The starting design is a 73-residue helical minibinder set against an RNA methyltransferase from Bacteroidota. Nothing here is measured: every structure and every effect on binding is a prediction.

Target: MLLVAEAPEKPGNIGALLRTADAANIDAVIIANPKTDLYNPNIIRSSVGCVFTVPIATGSTTEVIDFLKAKGINSYCAALTASKPYYEVSFEKASAIVVGTEDQGLTEEWLTHSTQNIIIPMEGVIDSMNVSVAAAVLIFEAKRQRINLN

Starting binder: QFKSDDDMILYYLKKAIKIHLKKGMSTDQIKRYFARKFGSALDIDSDDEELRKMAKRRKKLMKLFKKALKELQ

The predicted pose of the binder on its target:
């Protein structure tokens, strides 16, 4: 189970993503197209040190997409276009949850290579959620599905 | 609260070393693990200010890691 974040910039969001990844005991976090140094003290602090224990990889967007395809890992991109509700998708096989930025979302390159776009249905007046919160909802749904696999 | 960023980083490095030890990593394996994480080749003499800052930070992190490891022994 992988979490992929495209071009995250805010240290608080990166830290929260890493804390969530640790709490869920996912296999790794991949930062695609990194915009900031992961060892910025604000990221170390906001992750409560998870940056030193969680498996983390970085790469260009293209390198990460090619890696997922080469390993046969299904990519589920959080996006509005051609999406299914997240609870209609199985995460039981090798899966990567892919999140973009709050203001620009995911690139066309991600959407073109997505196995299936997923969405957290919104019932209020806003159409977006903080990226670290959205990732947590999706990751822990994947964990819920996997509880009974042994 | 921590007195400085360095004190905060040192604290979390010690915590991480203890976690890796509990997972069964030897001291030599932990040294290699952090050398790979921090020791990516960076051009400390780069004209790009951001690359110089990153290289300087990696050098400082290796110093703090060595200090953390020594204090745990």

The binder's first two helices gather Y12, L13, A16, F34, K37 and F38 around target F52. Near the start of helix 1, D5, M8 and I9 meet the target helix bearing P41, I44 and R45. From helix 3, R57 and R58 form salt bridges with target D37 and lie against target Y39.

The first round combines K37R in helix 2 with S46F in the following loop, and what the pair does to predicted binding is strengthen it. The lysine rests on target Y39 and F52, whereas arginine's branched tip hydrogen-bonds to target Y39 and the backbone of V51 and V54. The serine has no lasting contact, while phenylalanine reaches target T36. This round cannot divide the credit, and both mutations enter the running best.

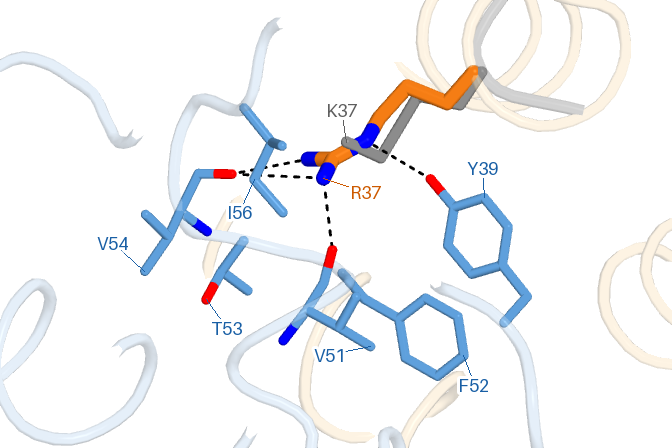
K37R beside target Y39, V51, F52 and V54, with the old side chain gray, the new one orange and target residues blue. Dashes in these pictures mark polar contacts in a single prediction; the discussion ignores those that don't recur across predictions.

The reversal R37K appears, in the model, to have no effect on binding. Lysine lies against target Y39 and F52 and keeps just the hydrogen bond to the V51 backbone. Arginine's extra bonds thus seem dispensable, which points to F46 as the likelier source of the earlier gain. The running best retains R37.

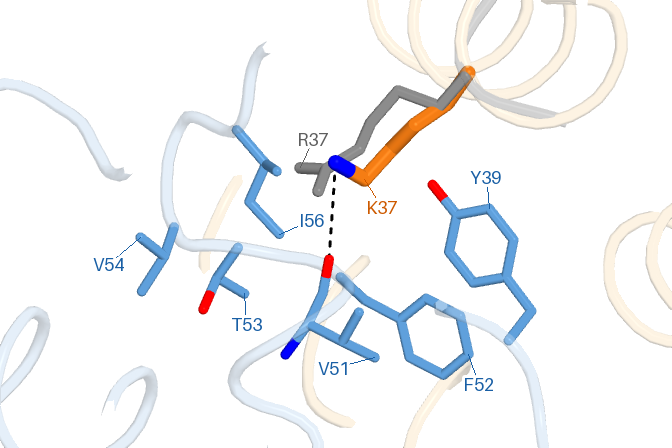
R37K with target Y39, V51, F52 and V54.

In a word, the prediction for F34E with F46I is worse. In helix 2, glutamate trades an aromatic contact with target F52 for a charge that scarcely reaches it. In the loop, isoleucine leaves target T36 and only grazes K35. Losing either ring could explain the decline, and both stay in the running best.

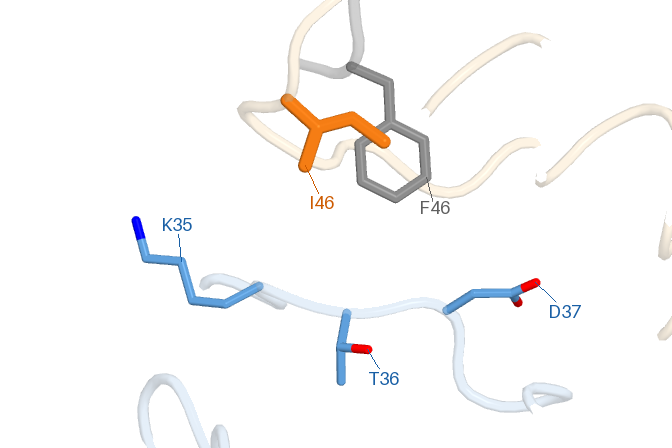
F46I near target K35, T36 and D37.

If D5S and M8Q are introduced in helix 1, the computed verdict is impairment. Serine gives up the salt bridge to target R45 and most of the contact with P41. Glutamine still meets target R45 but loses methionine's hold on P41 and I44. An ion pair and a nonpolar patch go together, so neither can be blamed alone.

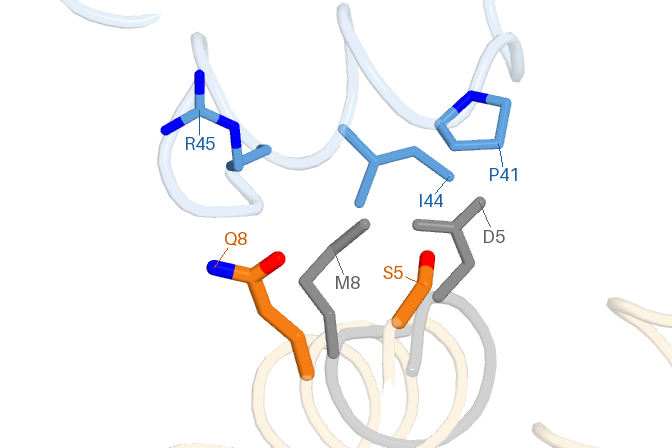
D5S and M8Q facing target P41, I44 and R45.

The form carrying D5Y and the loop mutation D43N is expected to grip the target less tightly. Tyrosine stays on target P41 and hydrogen-bonds to N42, but cannot replace the salt bridge to R45. Asparagine removes a negative charge near target E63, which should be harmless, so suspicion falls on the loss of D5.

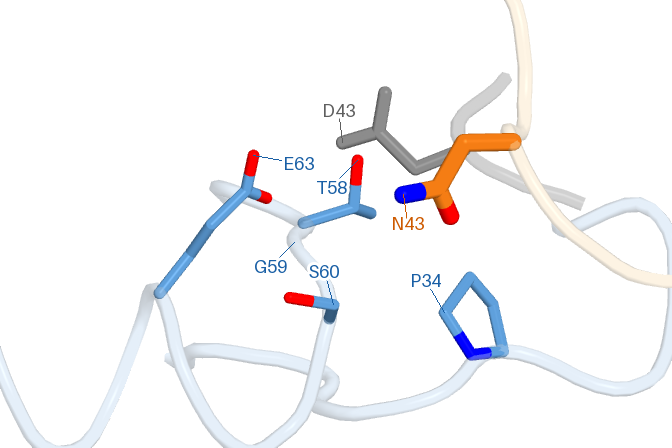
D43N near target P34, G59, S60 and E63.

M8L with R57Q renders the modelled binder less potent at binding. Leucine keeps target I44 and R45 but, being shorter than methionine, misses P41. In helix 3, glutamine exchanges the salt bridge to target D37 for a hydrogen bond to the Y39 backbone. Either loss may matter, and the pair is set aside.

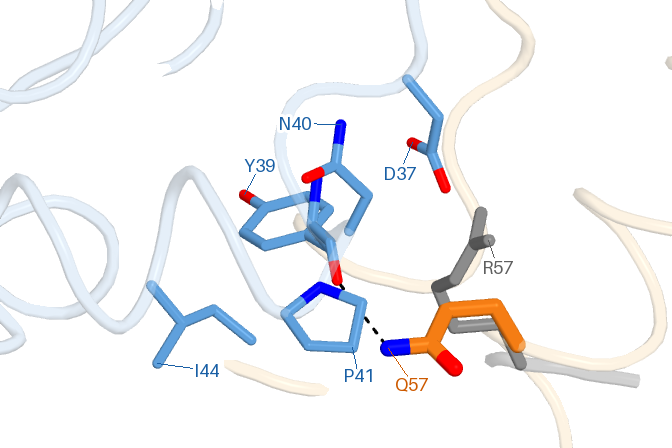
R57Q among target D37, Y39, N40 and P41.

What D43L and R57Y do to predicted binding is leave it about as it is. Leucine replaces the acid near target E63 with nonpolar contact on P34 and G59. Tyrosine forfeits the salt bridge to target D37, but lies on Y39 and P41 and bonds to the Y39 backbone. That bridge seems replaceable, although gains and losses may be cancelling. Neither mutation is kept.

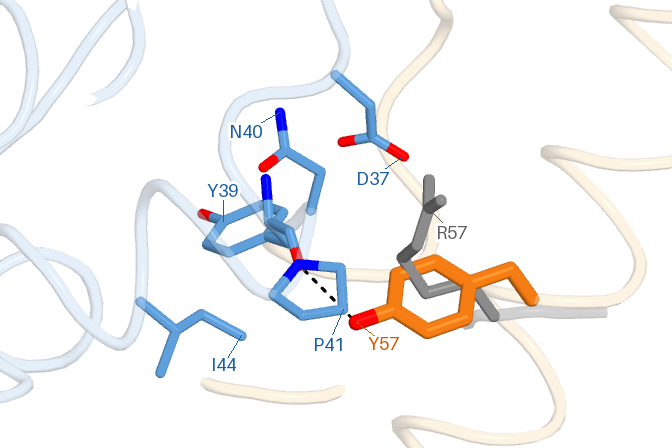
R57Y among target D37, Y39, N40 and P41.

I44L, in the binder's loop, appears to make no real difference to computed binding. Isoleucine touches target P34, K35 and T36, while leucine touches P34 and T58. Moving the branch of the side chain shifts its contacts without evident benefit, and isoleucine stays.

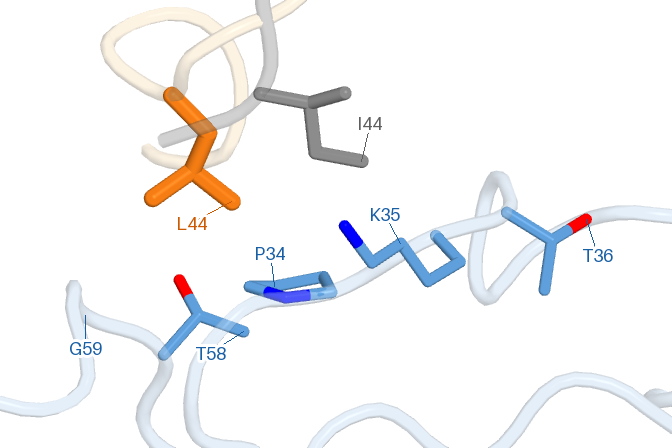
Binder I44L beside target P34, K35, T36 and T58.

Summed up in a word, R37H is predicted to be neutral. Histidine only brushes target Y39 and I56 and makes none of arginine's hydrogen bonds. As with lysine, the result suggests that this elaborate network contributes little on balance. Arginine remains in place.

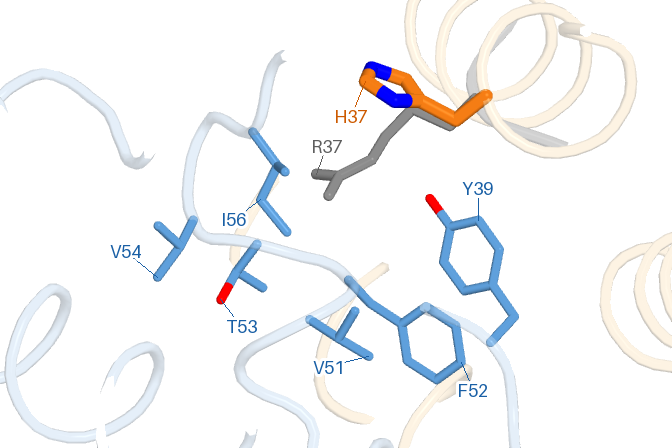
R37H near target Y39, V51, V54 and I56.

If I44G is introduced in the binder's loop, the predicted verdict is improvement. Glycine gives up the contacts with target K35 and T36 and hardly meets P34, while the neighbouring D43 settles against target T58. The lost contacts do not explain a gain. Possibly glycine allows a backbone shape, or a closer approach, that isoleucine and leucine both hinder. G44 joins R37 and F46 in the running best.

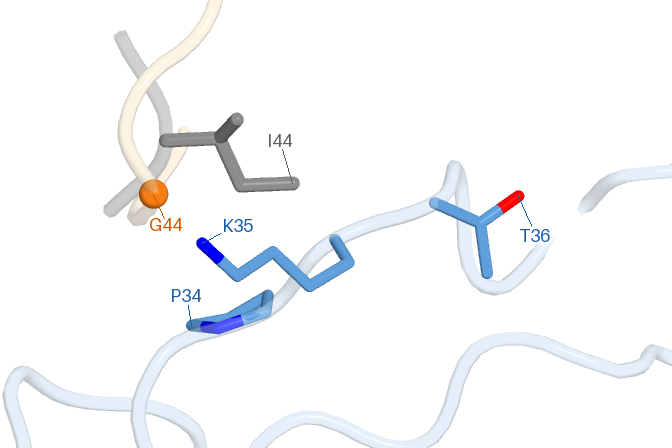
Binder I44G beside target P34, K35 and T36.

The form with D5L and L61V is modelled as gripping the target less tightly. Leucine keeps target P41 but has no charge to offer R45, and in helix 3 the smaller valine touches target F52 instead of Y39. All three replacements of D5 so far break the same salt bridge and accompany a decline, though each comes with a second mutation.

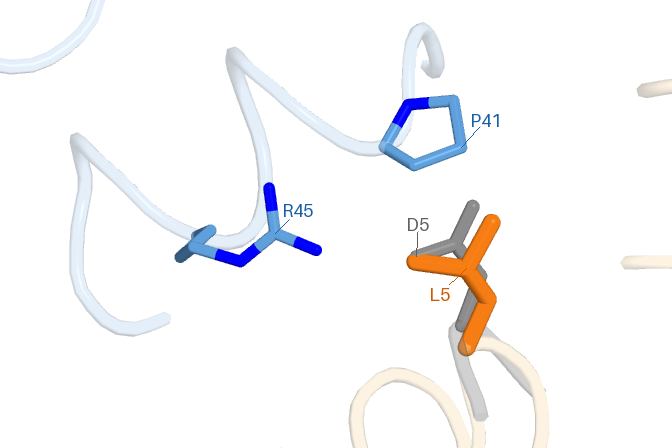
D5L facing target P41 and R45.

D43K is expected to render the binder neither more nor less potent. Aspartate hydrogen-bonds to target T58 and rests on G59, but sits near the like charge of E63. Lysine gives up those contacts for a salt bridge to target E63. The exchange may simply balance, or an exposed ion pair may gain little over contact with water. D43 stays.

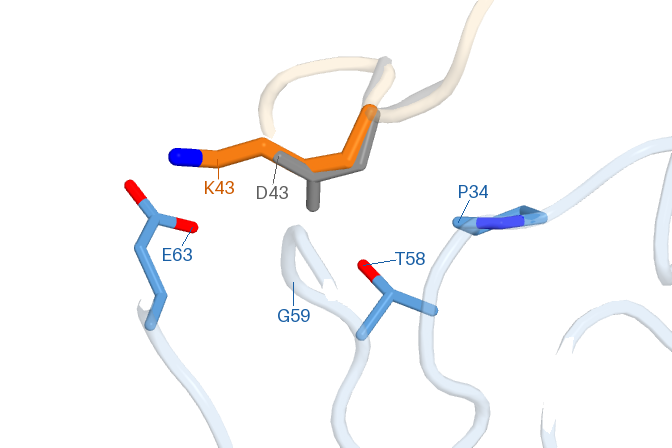
D43K with target P34, T58, G59 and E63.

What Y33R and R37K, both in helix 2, do to modelled binding is leave it much the same. Tyrosine only skirts target F52, T53 and V54, and its replacement only skirts T53. Lysine again lies on target Y39 and F52. Binder H20 loses its hydrogen bond to the target F52 backbone, so that bond also seems expendable. The running best stands.

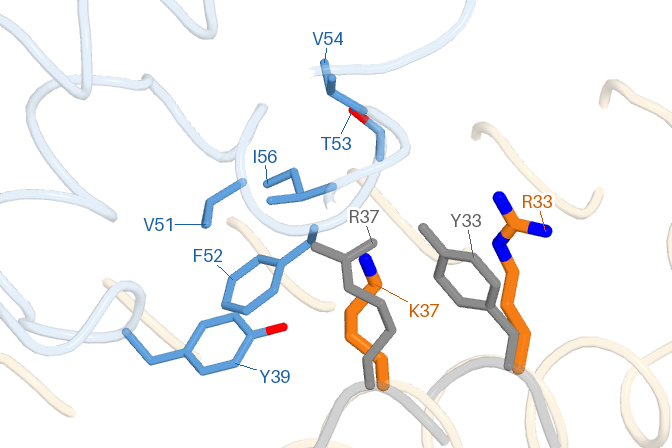
R37K, made together with Y33R, near target Y39, F52 and T53.

M8Y with I19L, both in helix 1, appears to impair predicted binding severely. Tyrosine retains target I44 and R45 but loses P41, while leucine meets target T53 just as isoleucine does. The contacts hardly account for so large a drop. A rigid ring may fit poorly where flexible methionine lies, though an effect of I19L cannot be excluded.

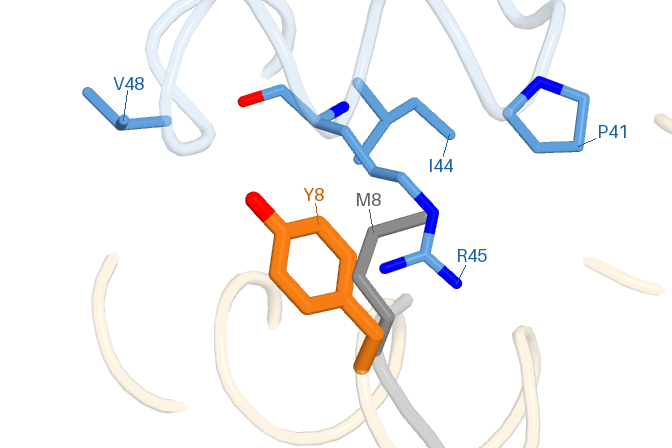
M8Y against target P41, I44, R45 and V48.

One word for the computed effect of S40D with R58H is neutral. In the loop, serine makes no stable contact and aspartate barely reaches target T58. In helix 3, histidine replaces the salt bridge to target D37 with a hydrogen bond and still lies on Y39. A polar partner may suffice here, with R57 still nearby. Neither mutation is adopted.

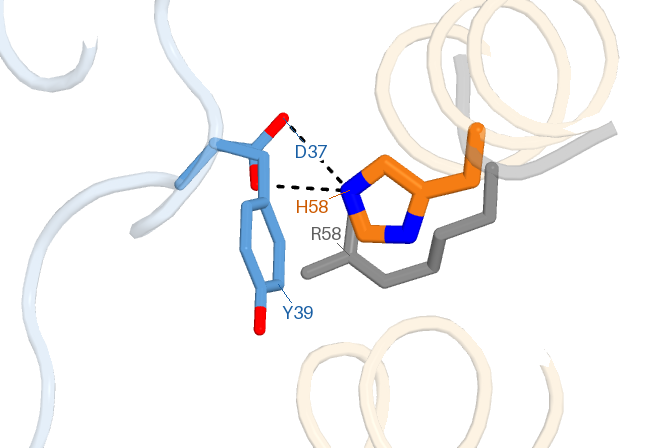
R58H with target D37 and Y39.

If R37K and F46W are introduced, the predicted verdict is no appreciable change. Lysine behaves as before, meeting target Y39, F52 and the V51 backbone. Tryptophan covers target P34, K35 and T36, the same stretch that phenylalanine now occupies. Either ring seems to serve, and the larger one finds no new partner. The running best is unchanged.

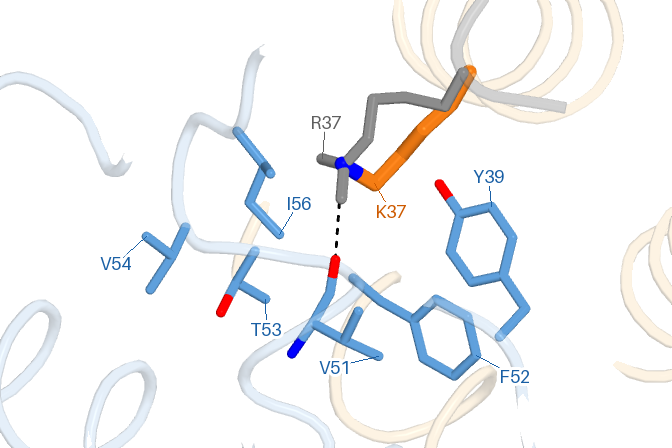
R37K beside target Y39, V51 and F52.

The form bearing Y33S and D43N is predicted to grip about as tightly as the running best, which it does not displace. Serine abandons tyrosine's marginal contacts. Asparagine hydrogen-bonds to both side chain and backbone of target T58 and stays on G59, with no charge to oppose E63. Its apparent harmlessness here supports the earlier suspicion of D5Y, although the loop has since changed.

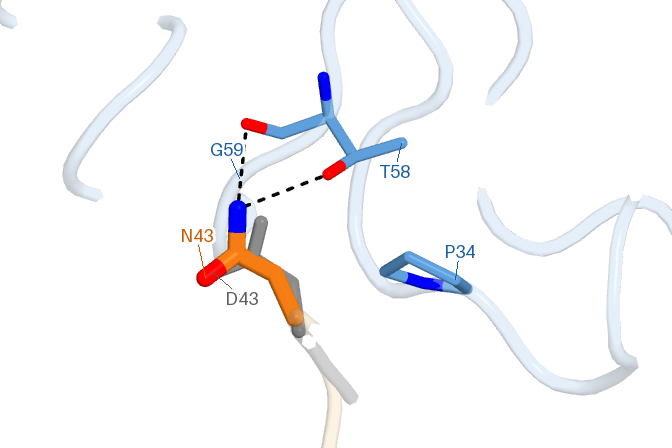
D43N with target P34, T58 and G59.

Y12V with R37F renders the binder far less potent in the prediction. In helix 1, tyrosine spans target V48, G49 and F52; valine keeps the latter two and touches I44, but loses V48. Phenylalanine lies on target Y39 and F52 without hydrogen bonds. Binder A16 also loses target F52, and binder F38 loses target Y39. Since position 37 accepts lysine and histidine, Y12V is the likelier cause, but a wholly nonpolar ring at 37 may disturb the fit too.

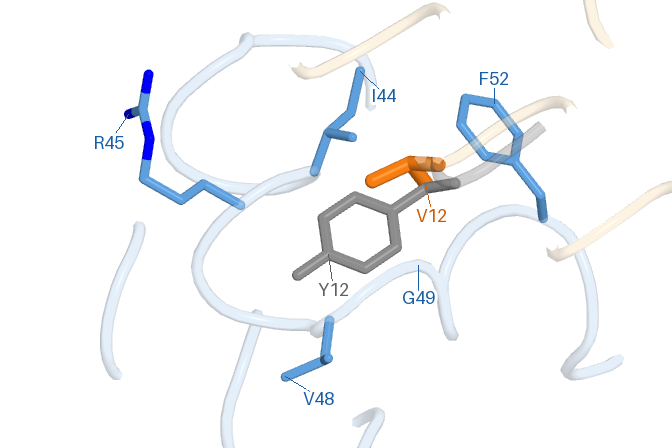
Y12V against target I44, V48, G49 and F52.

The best design overall carries K37R, I44G and S46F. It is predicted to bind better than the start, with a confidently modelled interface.

Final binder: QFKSDDDMILYYLKKAIKIHLKKGMSTDQIKRYFARRFGSALDGDFDDEELRKMAKRRKKLMKLFKKALKELQ

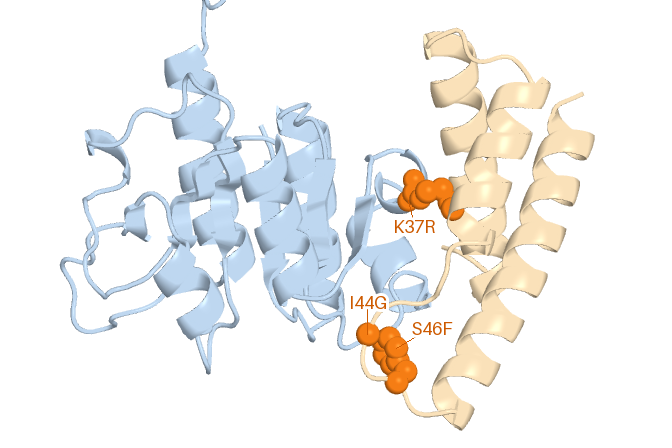
The final complex, with the target pale blue, the binder pale orange and the side chains that differ from the start shown as orange spheres.

The predictions favor a binder that surrounds target F52 with aromatic and nonpolar side chains, notably Y12 and F34, and covers target Y39 with F38 and L61. At the target's P41, I44 and R45, they favor an acid at binder position 5 and a flexible methionine at 8. Designs that remove that acid, replace M8, shrink Y12 or L61, or put a charge at 34 all fare worse, though the evidence comes entirely from paired mutations.

In the binder's loop, the models prefer a phenylalanine or tryptophan at 46 to lie along target P34 to T36, and glycine rather than a branched side chain at 44. Positions 33 and 43 are permissive, and 37 accepts arginine, lysine or histidine. Facing target D37 and Y39, arginines at 57 and 58 serve well, although tyrosine at 57 or histidine at 58 is tolerated in the pairs tried. Extra hydrogen bonds or a new salt bridge at the permissive positions bring no clear predicted gain, and should not be bought at the expense of the nonpolar contacts.